User: The target is a Rieske domain-containing protein from Ciona.

Target sequence: MSQDHDRRLLDAGKKNLNQTQMKPKVWQFIGFKSIIETAMCQRVYASTCKKEDVALFFVRNKFYAINATCPHVGGPLDTIVDMEDLLRREVPHVICPWHHYVYNLETGIAEEGLKAEIYNVKVEEEKVYILHHAKLSLKPFETEI

Starting minibinder: MRYERILRRVLRELSPEEARFLLSFVEESPELLEEFAEVASDEDIELLLRYIVNVYRQRKHHHPDAKDEDILKYAIDFFRKRFPRWVRVARELQ

Backbone model:
């Protein structure tokens, strides 16, 4: 019967897929602080997929970064911060507009066990970085539409 | 007006369309800003101005076909519903 090399290639492909799932986080350059801080909230796009996009906030002279996809059913977290938290100088929260879950921007924790990923942000020499495994950009990556 | 210097500083950092929006908001609802400015610190006045711009940015981003006039109506309604509470909080923090 024929010698089929296709099965050997499939097995090798399976091993390679497991390794790509474990990419380390790296400080991703986002842009200059003087430009980025003019927006209280903006979306930062991930090169990989929309579910890895980041909601970047600048409030009370501090940056916060949270996954832009609500872990409940996918609503956008690049949205409005609760103003009362800001006035009281308390930890800011973002409210998902779909089902109104409230996420702490330091911990990512909300009600009912929901948690959204928090990303570290640093500023060095007026440059803003987010610790993330995907390349990040303030502009969307190439799309067909 | 007490907040005028702060407003001018914020306006210098905005895009033309954002600046027009903030000025339109102030023109349409000067009583909201004046009442808040009576009790709030300069820092909190700047925060409110940037928050107004953020409402515009987020509304425009999530509703790209929305007309600026409709976003302005939305924002005025949004702030009027919440403003009495924010004034109380700002007064408590004096």
């Amino acid at each position: 019967m024929s010698q089929d090399h296709d099965r050997r290639l499939l097995d090798a492909g399976k091993k390679n897929l497991n390794q790509t799932q474990m990419k380390p986080k790296v400080w991703q350059f986002i842009g200059f602080k003087s430009i980025i801080e003019t927006a209280m909230c903006q979306r930062v796009y991930a090169s990989t997929c929309k579910k890895e996009d980041v909601a970047l906030f600048f409030v009370r002279n501090k940056f916060y970064a949270i996954n832009a996809t609500c872990p409940h059913v996918g609503g956008p977290l690049d949205t409005i911060v609760d103003m009362e938290d800001l006035l009281r100088r308390e930890v800011p929260h973002v409210i998902c507009p779909w089902h109104h879950y409230v996420y702490n921007l330091e911990t990512g924790i909300a009600e009912e066990g929901l948690k959204a990923e928090i990303y570290n942000v640093k500023v060095e020499e007026e440059k803003v970085y987010i610790l993330h495994h995907a390349k990040l950009s303030l502009k969307p990556f190439e799309t067909e539409i | 007006m007490r907040y005028e210097r702060i407003l001018r500083r914020v306006l210098r950092e905005l895009s033309p369309e954002e600046a027009r929006f903030l000025l339109s908001f102030v023109e349409e609802s000067p009583e909201l800003l004046e009442e808040f400015a009576e009790v709030a610190s300069d820092e909190d006045i700047e925060l409110l101005l940037r928050y107004i711009v953020n409402v515009y940015r987020q509304r425009k981003h999530h509703h790209p076909d929305a007309k600026d006039e409709d976003i302005l109506k939305y924002a005025i309604d949004f702030f009027r519903k919440r403003f009495p509470r924010w004034v109380r909080v700002a007064r408590e923090l004096q």

Model: Each structure and effect described here comes from a computed prediction of the interface, not from measurement.

User: What does F36Y do to the binder?

Model: F36Y scores level with the starting design, which remains the current lead. Phe36, in helix 3, rests against the target's Leu87, whereas tyrosine only grazes Leu87 and Met83. Close packing here seems dispensable.

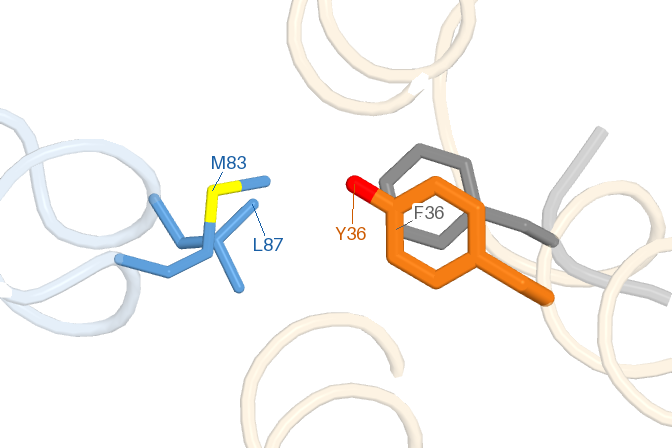
F36Y is shown with the old side chain in gray, the new one in orange, and target Met83 and Leu87 in blue. Dashes in these pictures mark polar contacts in a single prediction; the text goes by what most predictions agree on, which may be fewer bonds.

User: What about V89N?

Model: V89N ranks far lower. From helix 5, valine contacts target Glu84, Leu87 and Arg88, but asparagine keeps only Arg88. Binder Glu43 also loses its salt bridge to target Arg89. A polar amide probably suits this patch of side-chain carbons poorly.

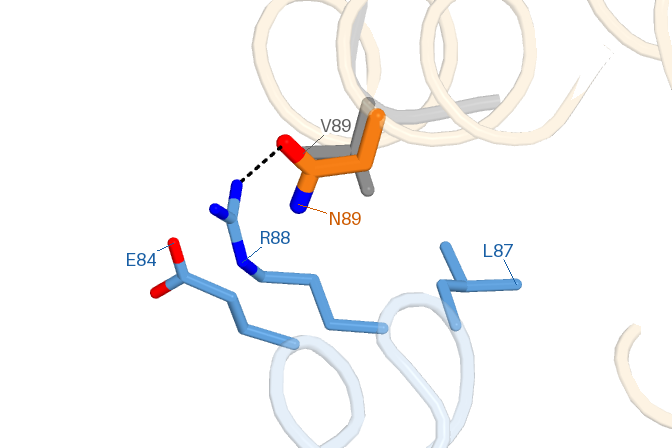
V89N is shown with target Glu84, Leu87 and Arg88.

User: How does Y51W fare?

Model: Y51W leaves the ranking about the same and is not kept. At this helix 4 position, either ring lies against target Met40, Ile80 and Met83, and either residue hydrogen-bonds to the Val81 backbone. A few contacts shift elsewhere, but tryptophan appears to do tyrosine's job.

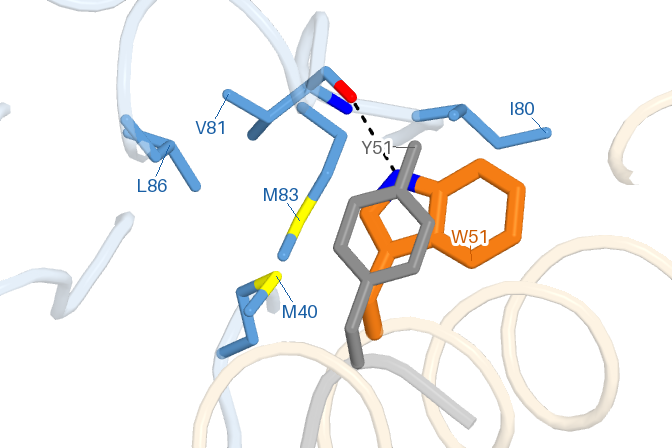
Y51W appears among target Met40, Ile80, Val81, Met83 and Leu86.

User: And L48W, one turn back along that helix?

Model: With L48W, predicted affinity is essentially unchanged, so leucine stays. Both side chains touch target Met83, and the larger ring finds no additional partner.

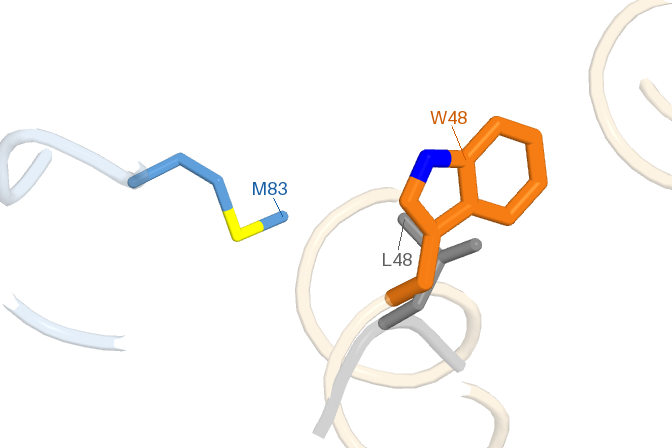
L48W is drawn beside target Met83.

User: The next step is N54A. What happens?

Model: N54A is expected to reduce affinity. Asn54, in helix 4, sits against target Met40, while alanine hardly reaches Met40 or Ile80. Binder Asp44 also loses its salt bridge to target Arg60, and binder Gln58 its packing against target Cys41. A methyl group may be too short to support this stretch.

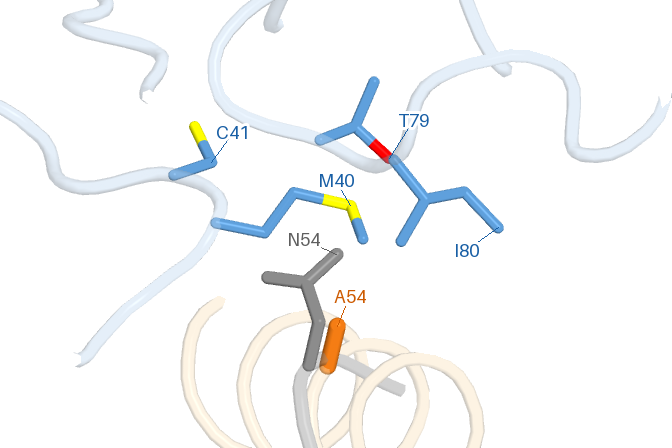
N54A is shown with target Met40, Cys41, Thr79 and Ile80.

User: What does H62L do?

Model: H62L scores below the current lead. His62, in helix 4, contacts target Pro76 and hydrogen-bonds to the Asp78 backbone. Leucine reaches target Pro76 and Pro97 but lacks that bond, and binder Gln58 loses both its packing and its hydrogen bond with target Cys41. The extra nonpolar contact apparently cannot compensate.

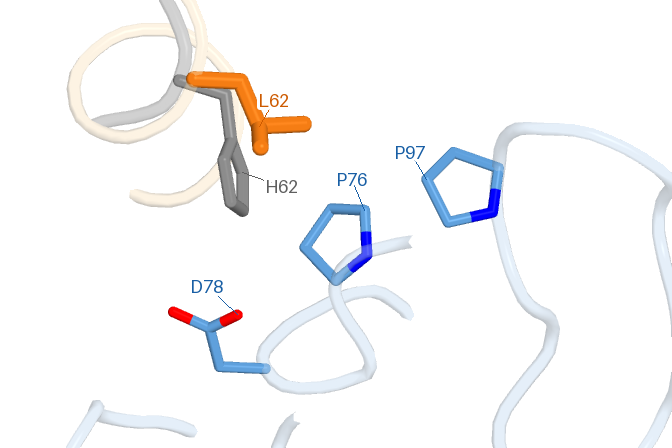
H62L appears with target Pro76, Asp78 and Pro97.

User: What about E13D, over in helix 1?

Model: E13D ranks alongside the current lead and is not carried forward. Glutamate has no consistent partner on the target. Aspartate touches target Thr38, with no evident benefit.

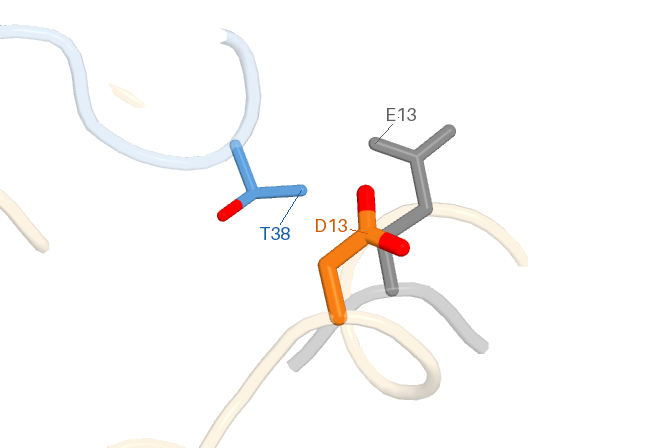
E13D is drawn beside target Thr38.

User: How does Y51R compare?

Model: The Y51R variant is expected to be a much weaker binder. Its placement is too uncertain to describe new contacts. Since tyrosine and tryptophan both fit here, a plausible inference is that target Met40, Ile80 and Met83 prefer an aromatic ring to a flexible, charged chain.

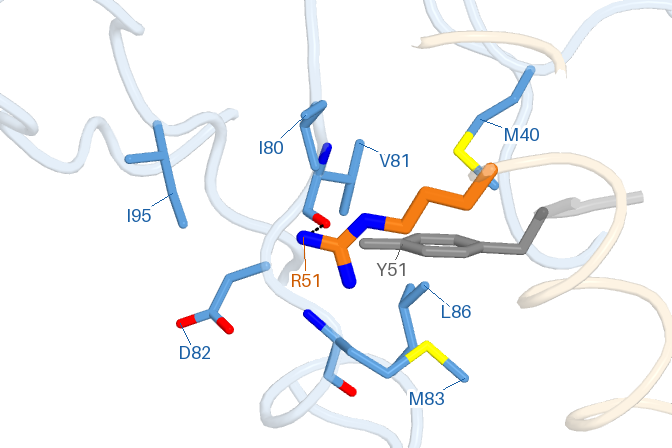
Y51R is shown with target Met40, Ile80, Val81, Asp82, Met83, Leu86 and Ile95.

User: What follows from D44R?

Model: D44R scores far below the current lead. Asp44, in helix 4, forms salt bridges with target Arg60 and Arg89. Arginine retains the contact with target Leu87 but loses both bridges, and binder Glu43 parts from Arg60 too. Repulsion between positive charges likely outweighs a new contact between binder Leu93 and target Arg88.

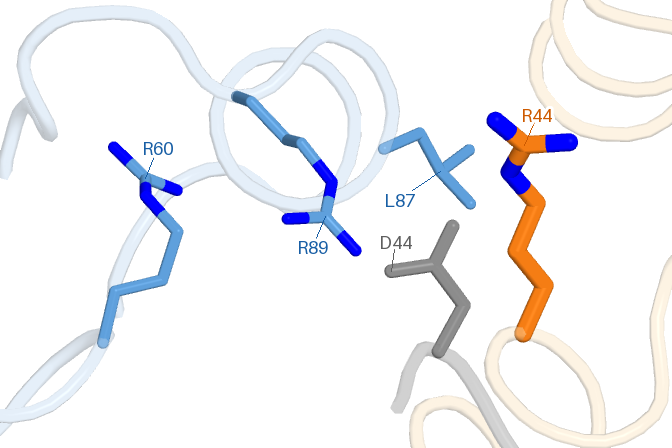
D44R appears with target Arg60, Leu87 and Arg89.

User: And the neighboring substitution, E43I?

Model: E43I ranks lower. Glutamate pairs with the same two target arginines, whereas isoleucine merely brushes Arg89. Binder Asp44 also loses its bridge to Arg60, and binder Gln58 its contact with target Ile80. This suggests that both acids help hold the basic patch.

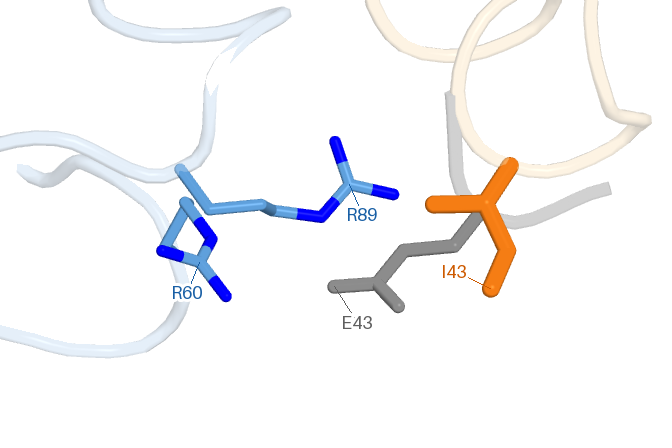
E43I is drawn with target Arg60 and Arg89.

User: What is the effect of L47Y?

Model: L47Y is expected to reduce affinity sharply. Leu47, in helix 4, nestles against target Met83 and Leu86. Tyrosine leaves both, instead contacting target Arg60 and hydrogen-bonding to its backbone. The longer, rigid side chain probably cannot fit where leucine does.

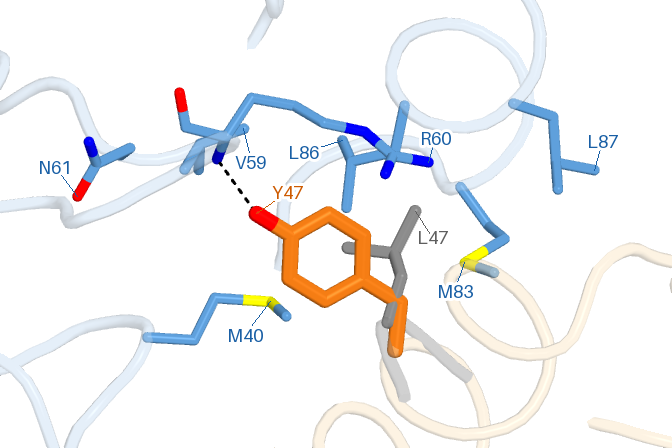
L47Y is shown among target Met40, Val59, Arg60, Asn61, Met83, Leu86 and Leu87.

User: What about V89I?

Model: V89I scores above the current lead and takes its place. Isoleucine keeps valine's partners, target Glu84, Leu87 and Arg88, while binder Arg57 gains a contact with target Ala39. The added carbon may fill the site more fully, consistent with the nonpolar preference that V89N suggests.

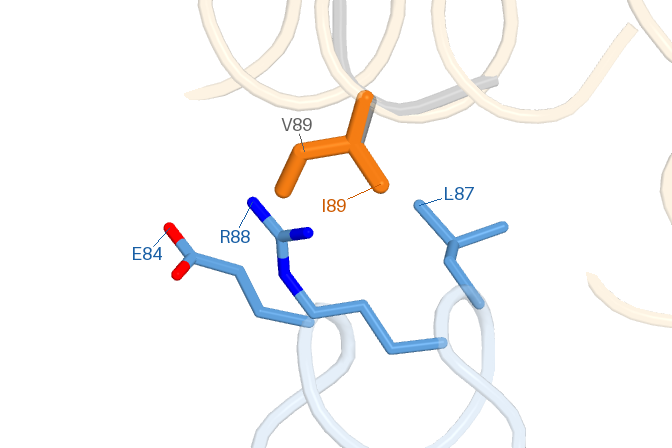
V89I appears with target Glu84, Leu87 and Arg88.

User: With Ile89 in place, what does L47D do?

Model: L47D ranks lower than the current lead. Aspartate still touches target Leu86 and gains a salt bridge to Arg60, but gives up Met83. Both substitutions at binder position 47 trade Met83 for Arg60, so the hydrophobic contact seems the more valuable one.

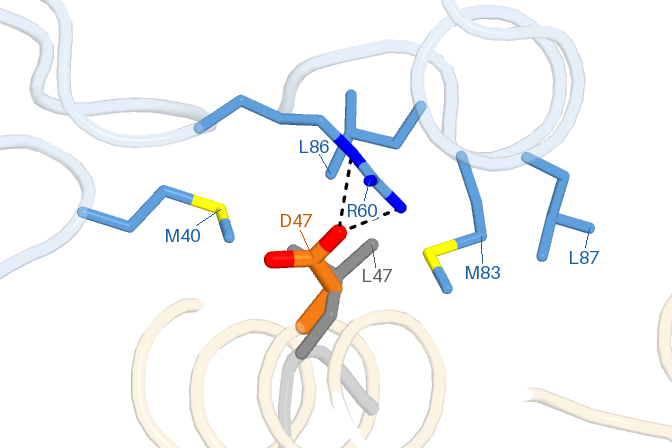
L47D is drawn with target Met40, Arg60, Met83, Leu86 and Leu87.

User: How does H62Y fare?

Model: H62Y is expected to give a weaker binder. Tyrosine stays against target Pro76 and hydrogen-bonds to Arg43 and Asp78, but histidine's bond to the Asp78 backbone is gone. Binder Gln58 also loses target Cys41, and binder His61 loses its bond to Asp78. The bulkier ring may be unsettling its neighbors.

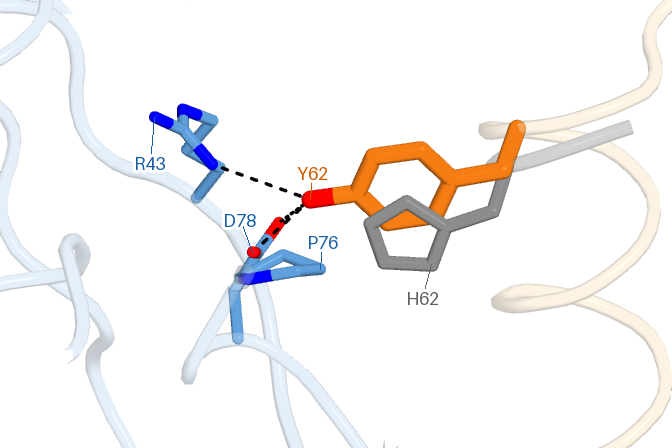
H62Y is shown with target Arg43, Pro76 and Asp78.

User: What happens with H61K?

Model: H61K is expected to enhance affinity, and it joins V89I in the current lead. In helix 4, histidine's hydrogen bond to target Asp78 becomes a lysine salt bridge. Binder Asp44 loses its bridge to target Arg89, and binder Phe78 its contact with target Ile80, but a dependable positive charge beside the acid apparently counts for more.

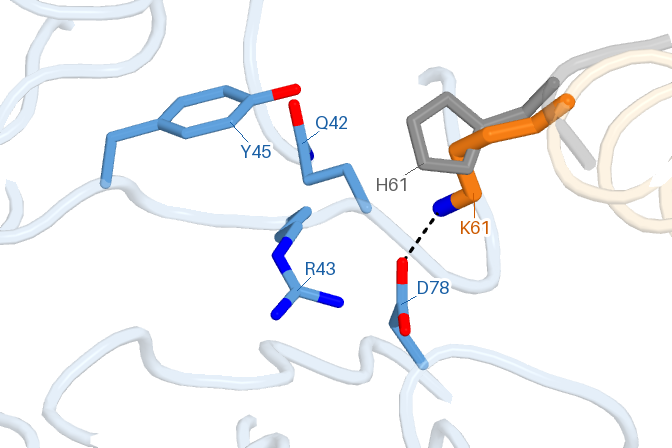
H61K appears with target Gln42, Arg43, Tyr45 and Asp78.

User: And H62Y, now next to Lys61?

Model: In this step H62Y again scores below the current lead. Tyrosine contacts target Pro76 and hydrogen-bonds to Asp78, though no longer to its backbone, and binder Gln58 loses its hold on target Cys41. The same losses accompany leucine, which suggests that histidine's size and bonding geometry both matter.

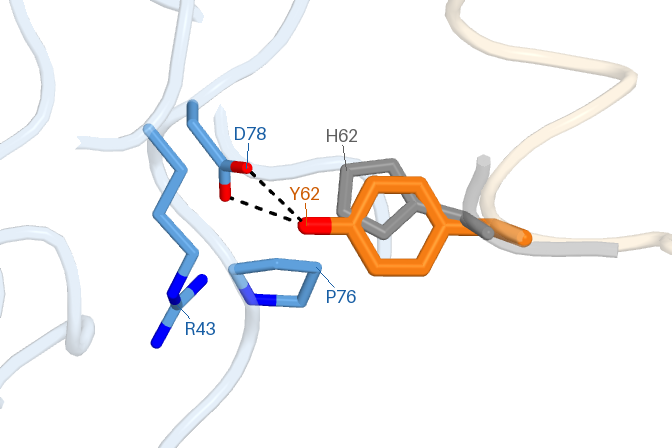
H62Y is drawn beside target Arg43, Pro76 and Asp78.

User: Which design comes out best overall?

Model: V89I+H61K, which ranks higher than the starting design and has a confidently predicted interface.

Final sequence: MRYERILRRVLRELSPEEARFLLSFVEESPELLEEFAEVASDEDIELLLRYIVNVYRQRKKHHPDAKDEDILKYAIDFFRKRFPRWVRIARELQ

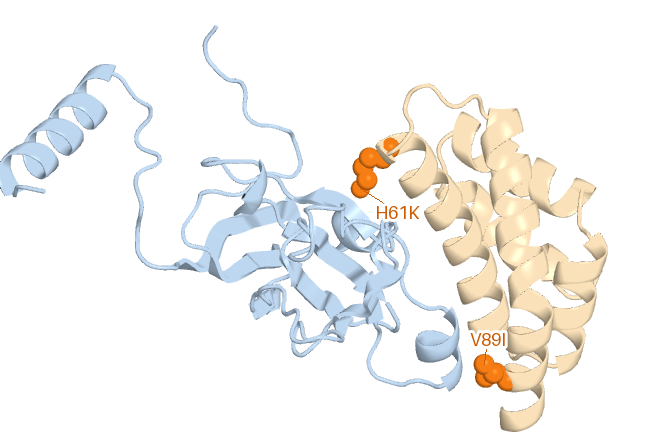
The whole complex shows the target in pale blue and the binder in pale orange, with the V89I+H61K side chains as orange spheres.

User: What does this target want from a binder?

Model: The predictions favor a hydrophobic center on binder helix 4, with leucine at 47 against target Met83 and Leu86, and tyrosine or tryptophan at 51 against target Met40, Ile80 and Met83. On helix 5, they favor a branched nonpolar residue at 89, isoleucine above valine.

Around that center, they favor complementary charges: acids at binder positions 43 and 44 facing target Arg60 and Arg89, and lysine at 61 facing target Asp78. They also favor keeping binder Asn54 and His62, whose replacements disturb the contact between Gln58 and target Cys41. Binder positions 13, 36 and 48 each tolerate the one substitution tried, without gain.

The substitutions to avoid most, by predicted cost, are arginine at 44 or 51, tyrosine at 47 and asparagine at 89, followed by isoleucine at 43, aspartate at 47, alanine at 54, and leucine or tyrosine at 62.